# Designing a minibinder against a DUF86 protein

The target is a DUF86 domain-containing protein from the Parcubacteria group.

Target sequence: MERDEAYIRHILDAITAIEKYTKDIPKEQFLDKRNQMMQDAVIRELEVIGEAVKRLSDTVKEKSADVPWRDIGDMRNILIHEYFGVDLEIVWETLQSDIPHLRKILSRVER

Starting binder: METEEEAEERAERLLELAEKRMREKGASEEAVEELRRRKDEYMASNPENGPFFFGFFLLFLLRKKA

A model of the two together, with the target as the first chain:
């Protein structure tokens, strides 16, 4: 469906923006509290990804059924939210593993 | 790109970090055990690709309003 293509493009664009923001940035620099603008920009793009994932149709999700779409998009665990804020080290690890893996899967779906 | 074994090791490392952060912020041991139970359920439901998306699982599950 044409809306799914738009959501996939939004996800891929957000991944590209994250890669641009963190190009050649070592982990220690990403974690440095003085780099809040870059950190916030990355987190904002991750939020864009999460929202777009929730809006993808079942048709797209069935094409990539090995991605845990439901568990990624579930926002109902408020209890854990109150004890654990955004941790930049978890963000960093997500950028190194989850992001490239998602790009690979969605690039195949878009084609 | 990571192997499945490498992704599983990363996921366990991230879970331990999340547990540590919860305790630092005063979470009860019951809340910490709930996180591990949720991780076990997530991995059991997603045995092949779950480890590769565990960062998203934690961030989206644990996202806090600013």
């Amino acid at each position: 469906m044409e809306r799914d293509e738009a959501y996939i493009r939004h996800i891929l664009d957000a991944i590209t923006a994250i890669e641009k923001y963190t190009k050649d940035i070592p982990k220690e620099q990403f974690l440095d509290k003085r780099n809040q603008m870059m950190q916030d920009a990355v987190i904002r793009e991750l939020e864009v990804i999460g929202e777009a994932v929730k809006r993808l149709s079942d048709t797209v999700k069935e094409k990539s059924a090995d991605v845990p779409w439901r568990d990624i998009g579930d926002m109902r665990n408020i209890l854990i939210h109150e004890y654990f804020g955004v941790d930049l080290e978890i963000v960093w690890e997500t950028l190194q593993s989850d992001i490239p893996h998602l790009r690979k899967i969605l690039s195949r779906v878009e084609r | 790109m990571e192997t499945e074994e490498e992704a599983e090791e990363r996921a366990e490392r991230l879970l331990e970090l999340a547990e540590k952060r919860m305790r630092e912020k005063g979470a009860s041991e019951e809340a910490v055990e709930e996180l591990r139970r949720r991780k076990d359920e997530y991995m059991a439901s997603n045995p092949e690709n779950g480890p590769f998306f565990f960062g998203f699982f934690l961030l989206f599950l644990l996202r806090k309003k600013a």

Every structure here is predicted, and every effect on binding is computed from those models rather than measured.

## 1. Positions 42, 46 and 63

Once tyrosine 42 to phenylalanine, asparagine 46 to histidine and arginine 63 to glutamine are in the binder, predicted affinity is higher. Positions 42 and 46 release target Asp71 but stay against Pro68, and His46 hydrogen-bonds to the backbone of target Asp66. Position 63 moves from target Glu47 to His81. No swap can be credited alone, and all three enter the parent sequence.

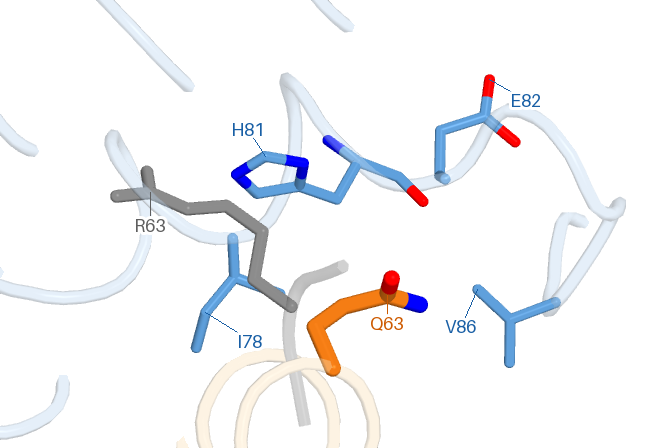
Arginine 63 (gray, old binder overlaid on the new pose) to glutamine (orange), with target Ile78, His81 and Glu82 (blue). These views use one predicted model apiece and draw its polar contacts as dashes; only those that persist from model to model count as bonds in the text.

## 2. Positions 54, 59 and 60

The binder with phenylalanine 54 to asparagine, leucine 59 to tyrosine and phenylalanine 60 to arginine is predicted to roughly match the parent sequence. Position 54 only grazes the target either way. Tyr59 leaves target Val91 and Thr94 for Met75, Ile78 and Asp87, while Arg60 forms a salt bridge with target Asp71 but approaches the like-charged Arg70. Gains and costs may cancel, and the parent stays.

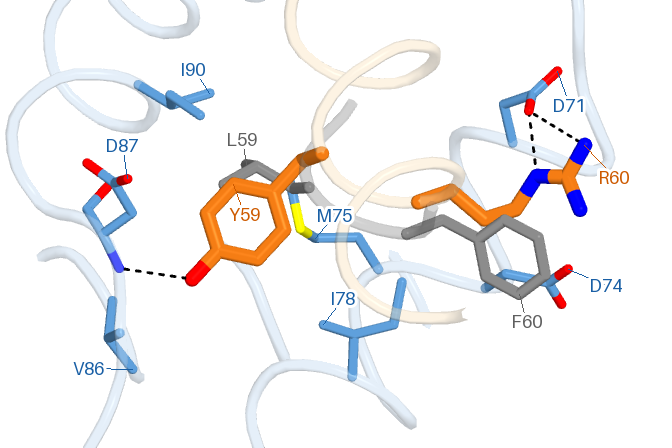
Leucine 59 to tyrosine and phenylalanine 60 to arginine, with target Asp71, Met75 and Asp87.

## 3. Position 52

Against the parent sequence, phenylalanine 52 to proline computes as far worse. Packing against target His101 nearly vanishes, and the preceding binder loop loses contacts with target Asp66 and Pro68. Proline probably distorts the start of helix 3 besides removing the aromatic ring.

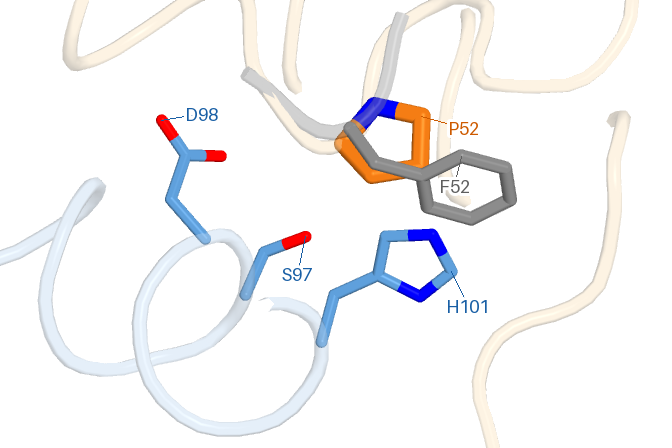
Phenylalanine 52 to proline, with target Ser97, Asp98 and His101.

## 4. Positions 48, 53 and 54

With glutamate 48 to aspartate, phenylalanine 53 to lysine and phenylalanine 54 to tyrosine in place, expected affinity is far lower. This mutant cannot be placed reliably on the target. Phe53 normally nestles among target Val67, Pro68, Ile72 and Leu102, so a charge in that greasy pocket is the main suspect.

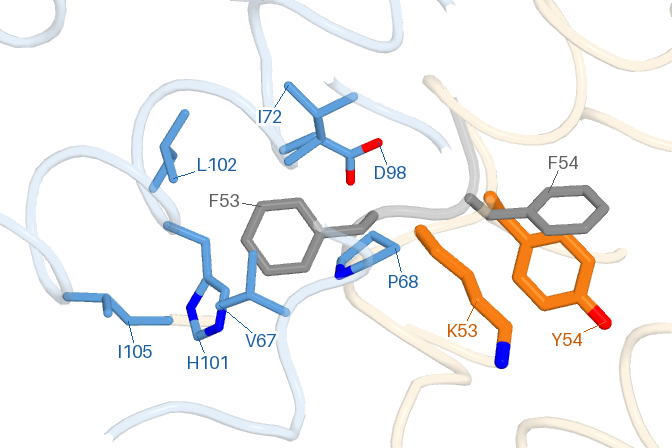
Phenylalanine 53 to lysine and phenylalanine 54 to tyrosine, with target Val67, Ile72 and Asp98.

## 5. Position 55

The mutant with glycine 55 to aspartate is predicted to fall far short of the parent sequence. Its backbone still hydrogen-bonds to target Asp98, but the new carboxylate crowds target Glu93, Thr94 and Asp98. Repulsion from those acids likely compounds a lack of room.

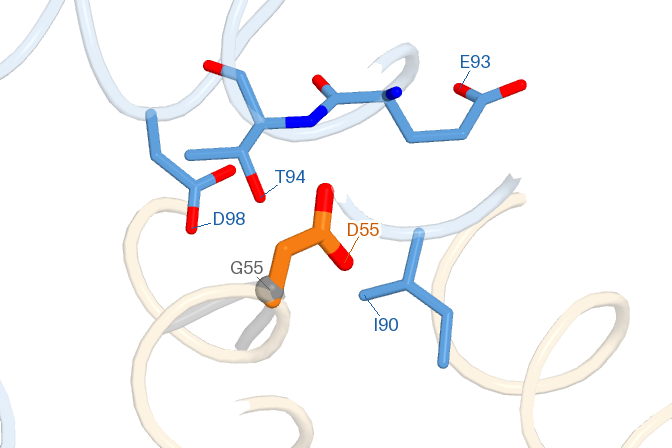
Glycine 55 to aspartate, with target Glu93, Thr94 and Asp98.

## 6. Position 55 again

Compared with the parent sequence, glycine 55 to histidine models as far worse. Histidine adds a hydrogen bond to target Asp98, yet binder Arg13 loses its salt bridge to target Glu93, and binder Leu59 leaves target Val91. Two chemically different side chains both do badly, suggesting that glycine lets the helices sit close together.

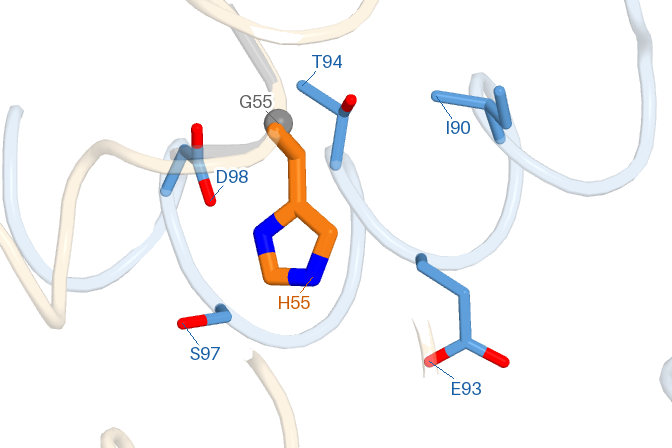
Glycine 55 to histidine, with target Glu93, Thr94 and Asp98.

## 7. Positions 14 and 56

Once leucine 14 to histidine and phenylalanine 56 to lysine are in, predicted affinity drops steeply. Phe56 fills a pocket lined by target Ile72, Met75, Ile99 and Leu102, whereas Lys56 reaches only target Ile90, plausibly because burying its charge is costly. His14 loses leucine's contact with target Ile90, and binder Arg10 no longer pairs with target Glu93.

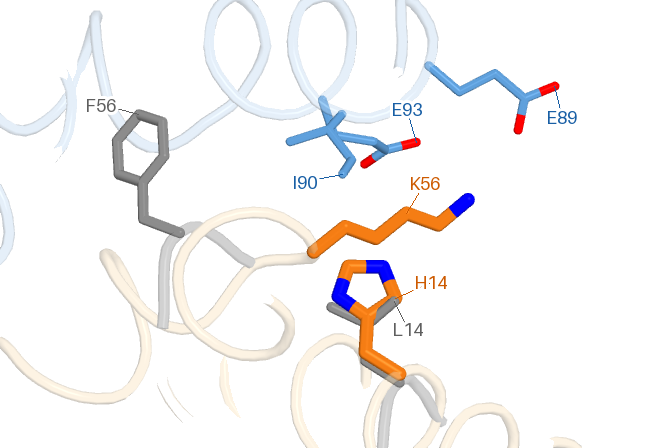
Phenylalanine 56 to lysine and leucine 14 to histidine, old binder overlaid on the new pose, with target Glu89, Ile90 and Glu93.

## 8. Positions 42, 48 and 59

The binder carrying phenylalanine 42 to valine, glutamate 48 to threonine and leucine 59 to glutamine is expected to trail the parent sequence badly. Thr48 still bonds to target Asp66, but Val42 loses target Pro68. Gln59 leaves target Thr94 and sets a polar amide against Ile90 and Val91. Poorer hydrophobic packing at either site could be responsible.

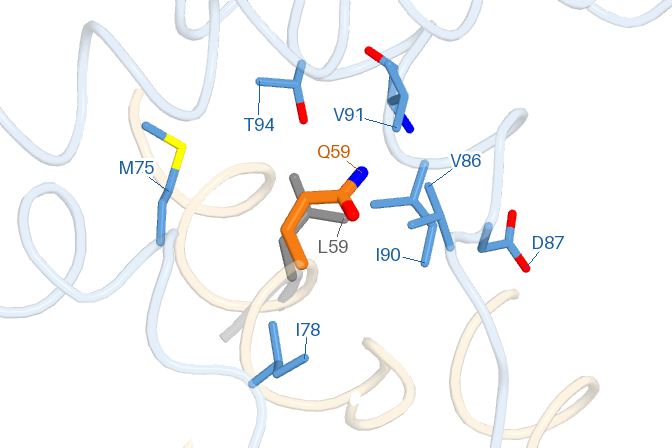
Leucine 59 to glutamine, with target Ile90, Val91 and Thr94.

## 9. Positions 50 and 53

Relative to the parent sequence, glycine 50 to tyrosine with phenylalanine 53 to aspartate computes as far worse. No trustworthy binding arrangement emerges. A charge again replaces the pocket-filling Phe53, though added bulk at position 50, which skims target Asp66, may also contribute.

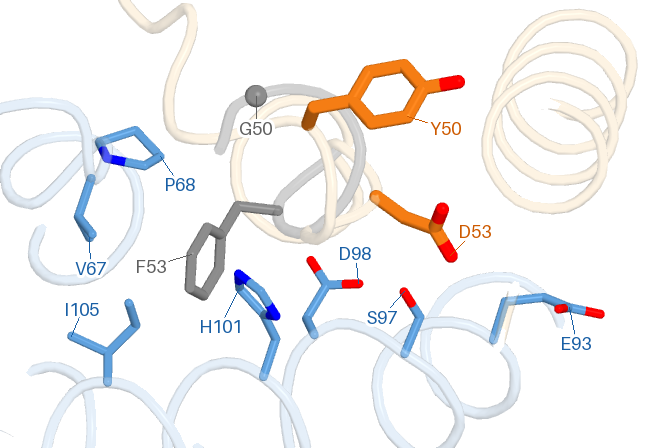
Phenylalanine 53 to aspartate and glycine 50 to tyrosine, overlaid on the parent's pose, with target Val67, Pro68 and His101.

## 10. Position 52 again

With phenylalanine 52 to tyrosine, predicted affinity is essentially unchanged. The ring still rests on target His101, and the backbone gains a hydrogen bond to target Ser97, while binder Leu59 loses target Val91. The hydroxyl seems tolerated, but the swap is not kept.

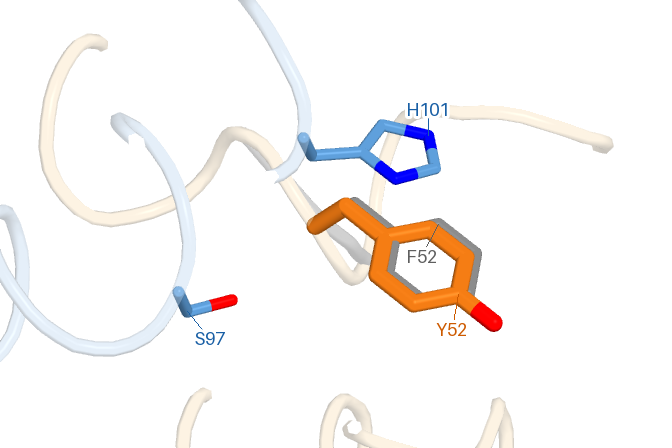
Phenylalanine 52 to tyrosine, with target Ser97 and His101.

## 11. Positions 10, 17 and 56

The mutant with arginine 10 to alanine, leucine 17 to isoleucine and phenylalanine 56 to tryptophan greatly underperforms the parent sequence in the prediction. Ala10 forfeits the salt bridge to target Glu93, while Ile17 adds target Ile90. Trp56 reaches target Leu46 and Ile49 but loses Met75, Thr94 and Leu102. An oversized ring, the missing charge, or both could explain the loss.

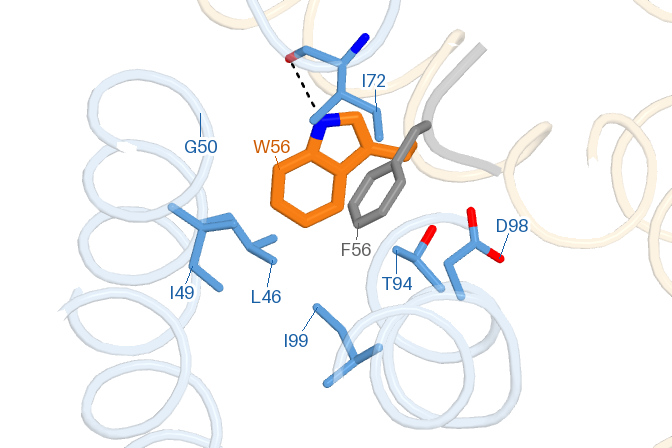
Phenylalanine 56 to tryptophan, with target Leu46, Ile49 and Ile72.

## 12. Positions 52 and 60

Set against the parent sequence, phenylalanine 52 to histidine with phenylalanine 60 to tyrosine models as better. The rings keep their respective target partners, His101 and Asp74, so the contacts do not really explain the gain. More polar rings may suit these polar neighbours. Both swaps are carried forward.

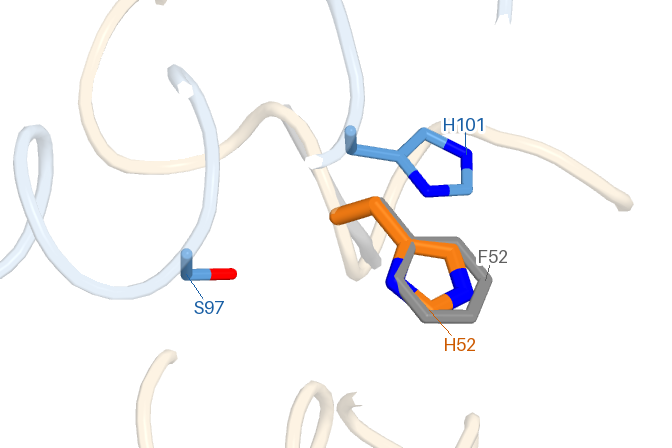
Phenylalanine 52 to histidine, with target Ser97 and His101.

## 13. Positions 10, 56 and 62

Once arginine 10 to methionine, phenylalanine 56 to valine and leucine 62 to isoleucine are in, expected affinity is lower. Met10 touches target Glu93 without a salt bridge, and the short Val56 no longer reaches target Thr94, Ile99 or Leu102. Position 62 remains peripheral, making the other swaps the likelier causes.

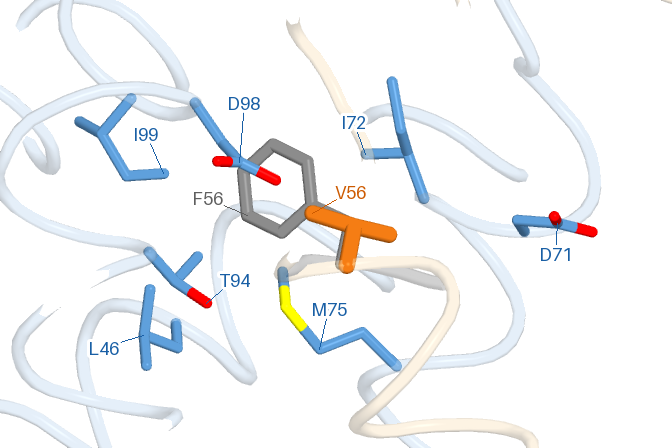
Phenylalanine 56 to valine, with target Ile72, Met75 and Ile99.

## 14. Positions 49, 53 and 63

The binder with asparagine 49 to phenylalanine, phenylalanine 53 to leucine and glutamine 63 to asparagine is predicted to bind less well than the parent sequence. Phe49 gains target Ile105 but sacrifices side-chain hydrogen bonds to Asp66 and His101. Leu53 loses target Ile72, His101 and Leu102, and Asn63 drops the bond to the backbone of target Asp74. Any of these could matter.

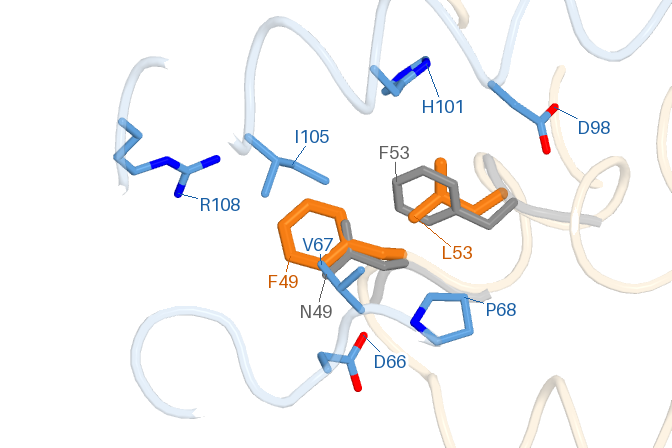
Phenylalanine 53 to leucine and asparagine 49 to phenylalanine, with target Asp66, Val67 and His101.

## 15. Positions 42 and 62

Beside the parent sequence, phenylalanine 42 to lysine with leucine 62 to arginine computes as far worse. Lys42 exchanges packing on target Pro68 for a salt bridge to Asp71, Arg62 finds no lasting partner, and the binder shifts. The ion pair apparently cannot repay what the swaps disturb.

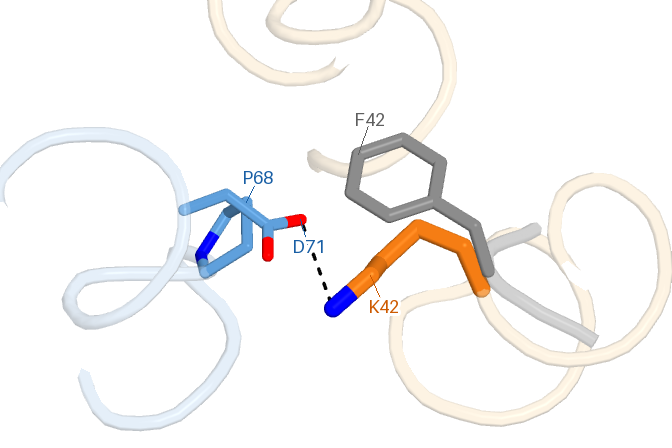
Phenylalanine 42 to lysine, with target Pro68 and Asp71.

## 16. Positions 17 and 25

With leucine 17 to proline and lysine 25 to tryptophan, modelled affinity is lower. Trp25 picks up target Phe84, but Pro17 loses target Glu89, and the salt bridge from binder Arg13 to target Glu93 breaks. Proline cannot donate a backbone hydrogen bond and probably disrupts helix 1.

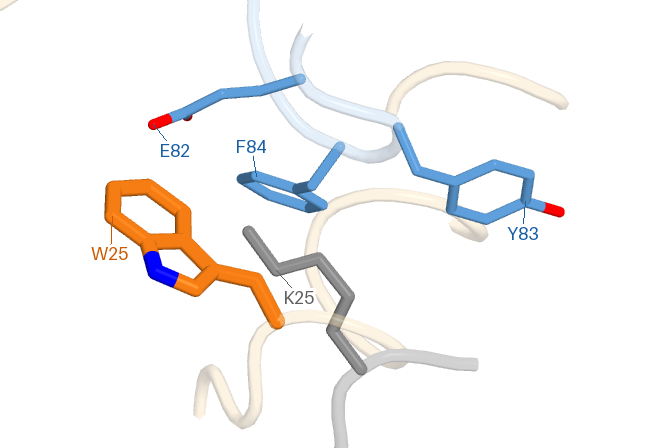
Lysine 25 to tryptophan, with target Glu82, Tyr83 and Phe84.

## 17. Position 60

The mutant with tyrosine 60 to methionine is predicted to outbind the parent sequence. Where tyrosine touches only target Asp74, methionine lies along Asp71, Asp74 and Met75, and binder Phe57 now meets target Asp71 too. A flexible chain seems to follow this helical surface better than a rigid ring. This swap stands alone, so it earns the credit, and it is kept.

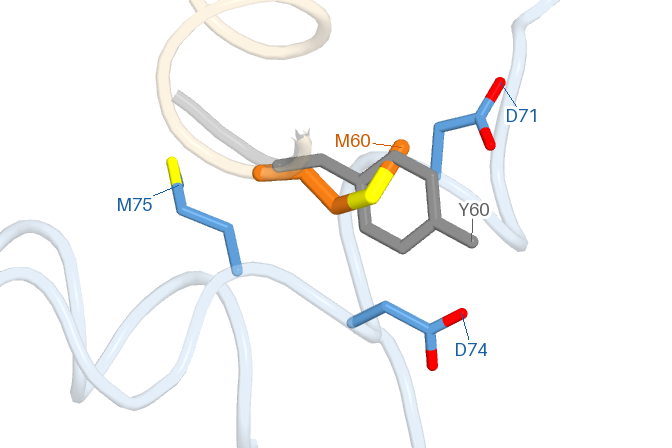
Tyrosine 60 to methionine, with target Asp71, Asp74 and Met75.

## 18. Positions 21 and 47

Against the parent sequence, arginine 21 to histidine with proline 47 to phenylalanine models as worse. Position 21 loses a glancing contact with target Glu89. Phe47 gains a backbone hydrogen bond to target Asp66, but binder Glu48 and Phe53 lose packing on target Asp66 and Asp98 respectively. Removing proline may loosen the loop before helix 3.

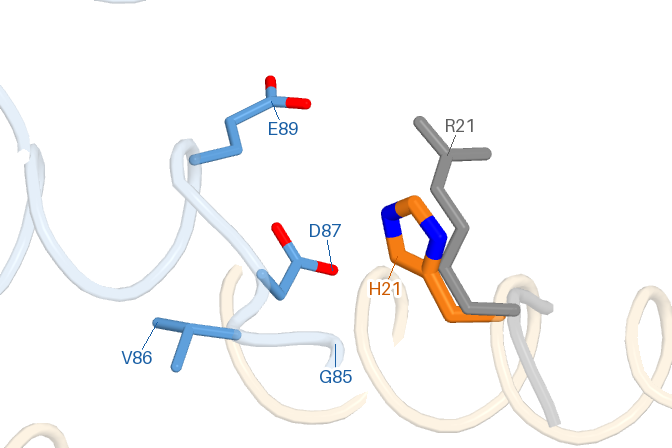
Arginine 21 to histidine, with target Val86, Asp87 and Glu89.

## What this target wants

The best design is mutant 17, predicted to bind far better than the start and with a confidently modelled interface. It carries Phe42, His46, His52, Met60 and Gln63.

Final binder: METEEEAEERAERLLELAEKRMREKGASEEAVEELRRRKDEFMASHPENGPHFFGFFLLMLLQKKA

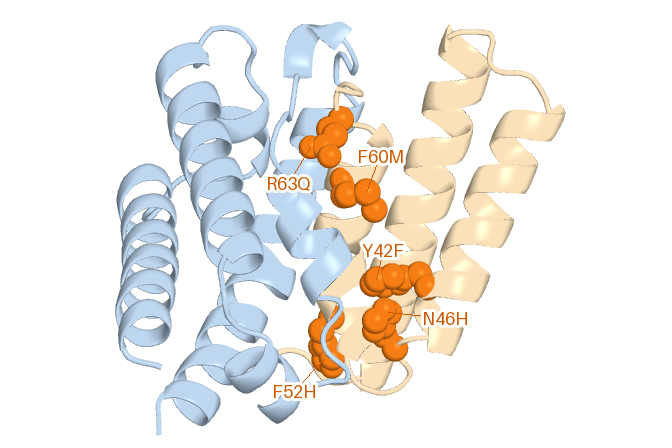
The final complex, with the target pale blue, the binder pale orange and side chains changed from the start as orange spheres.

The predictions favor an interface built on binder helix 3. Phe53 and Phe56 fill the hydrophobic groove around target Ile72 and Leu102, while Gly55 leaves room for a close approach and bonds through its backbone to target Asp98. Nearby, the binder does best with an aromatic ring at 52 against target His101, hydrogen-bonding Asn49, leucine at 59 and flexible methionine at 60.

At the edges, the models favor Phe42 and His46 against target Pro68, Leu14 and Leu17 against target Ile90 and Glu89, and Arg10 and Arg13 paired with target Glu93, though this evidence comes from combined swaps.

They argue against side chains at 55, proline at 17 or 52, and charged or resized replacements for the anchoring phenylalanines, which are likewise changed only alongside other residues. An extra hydrogen bond or salt bridge does not appear to make up for disturbed packing.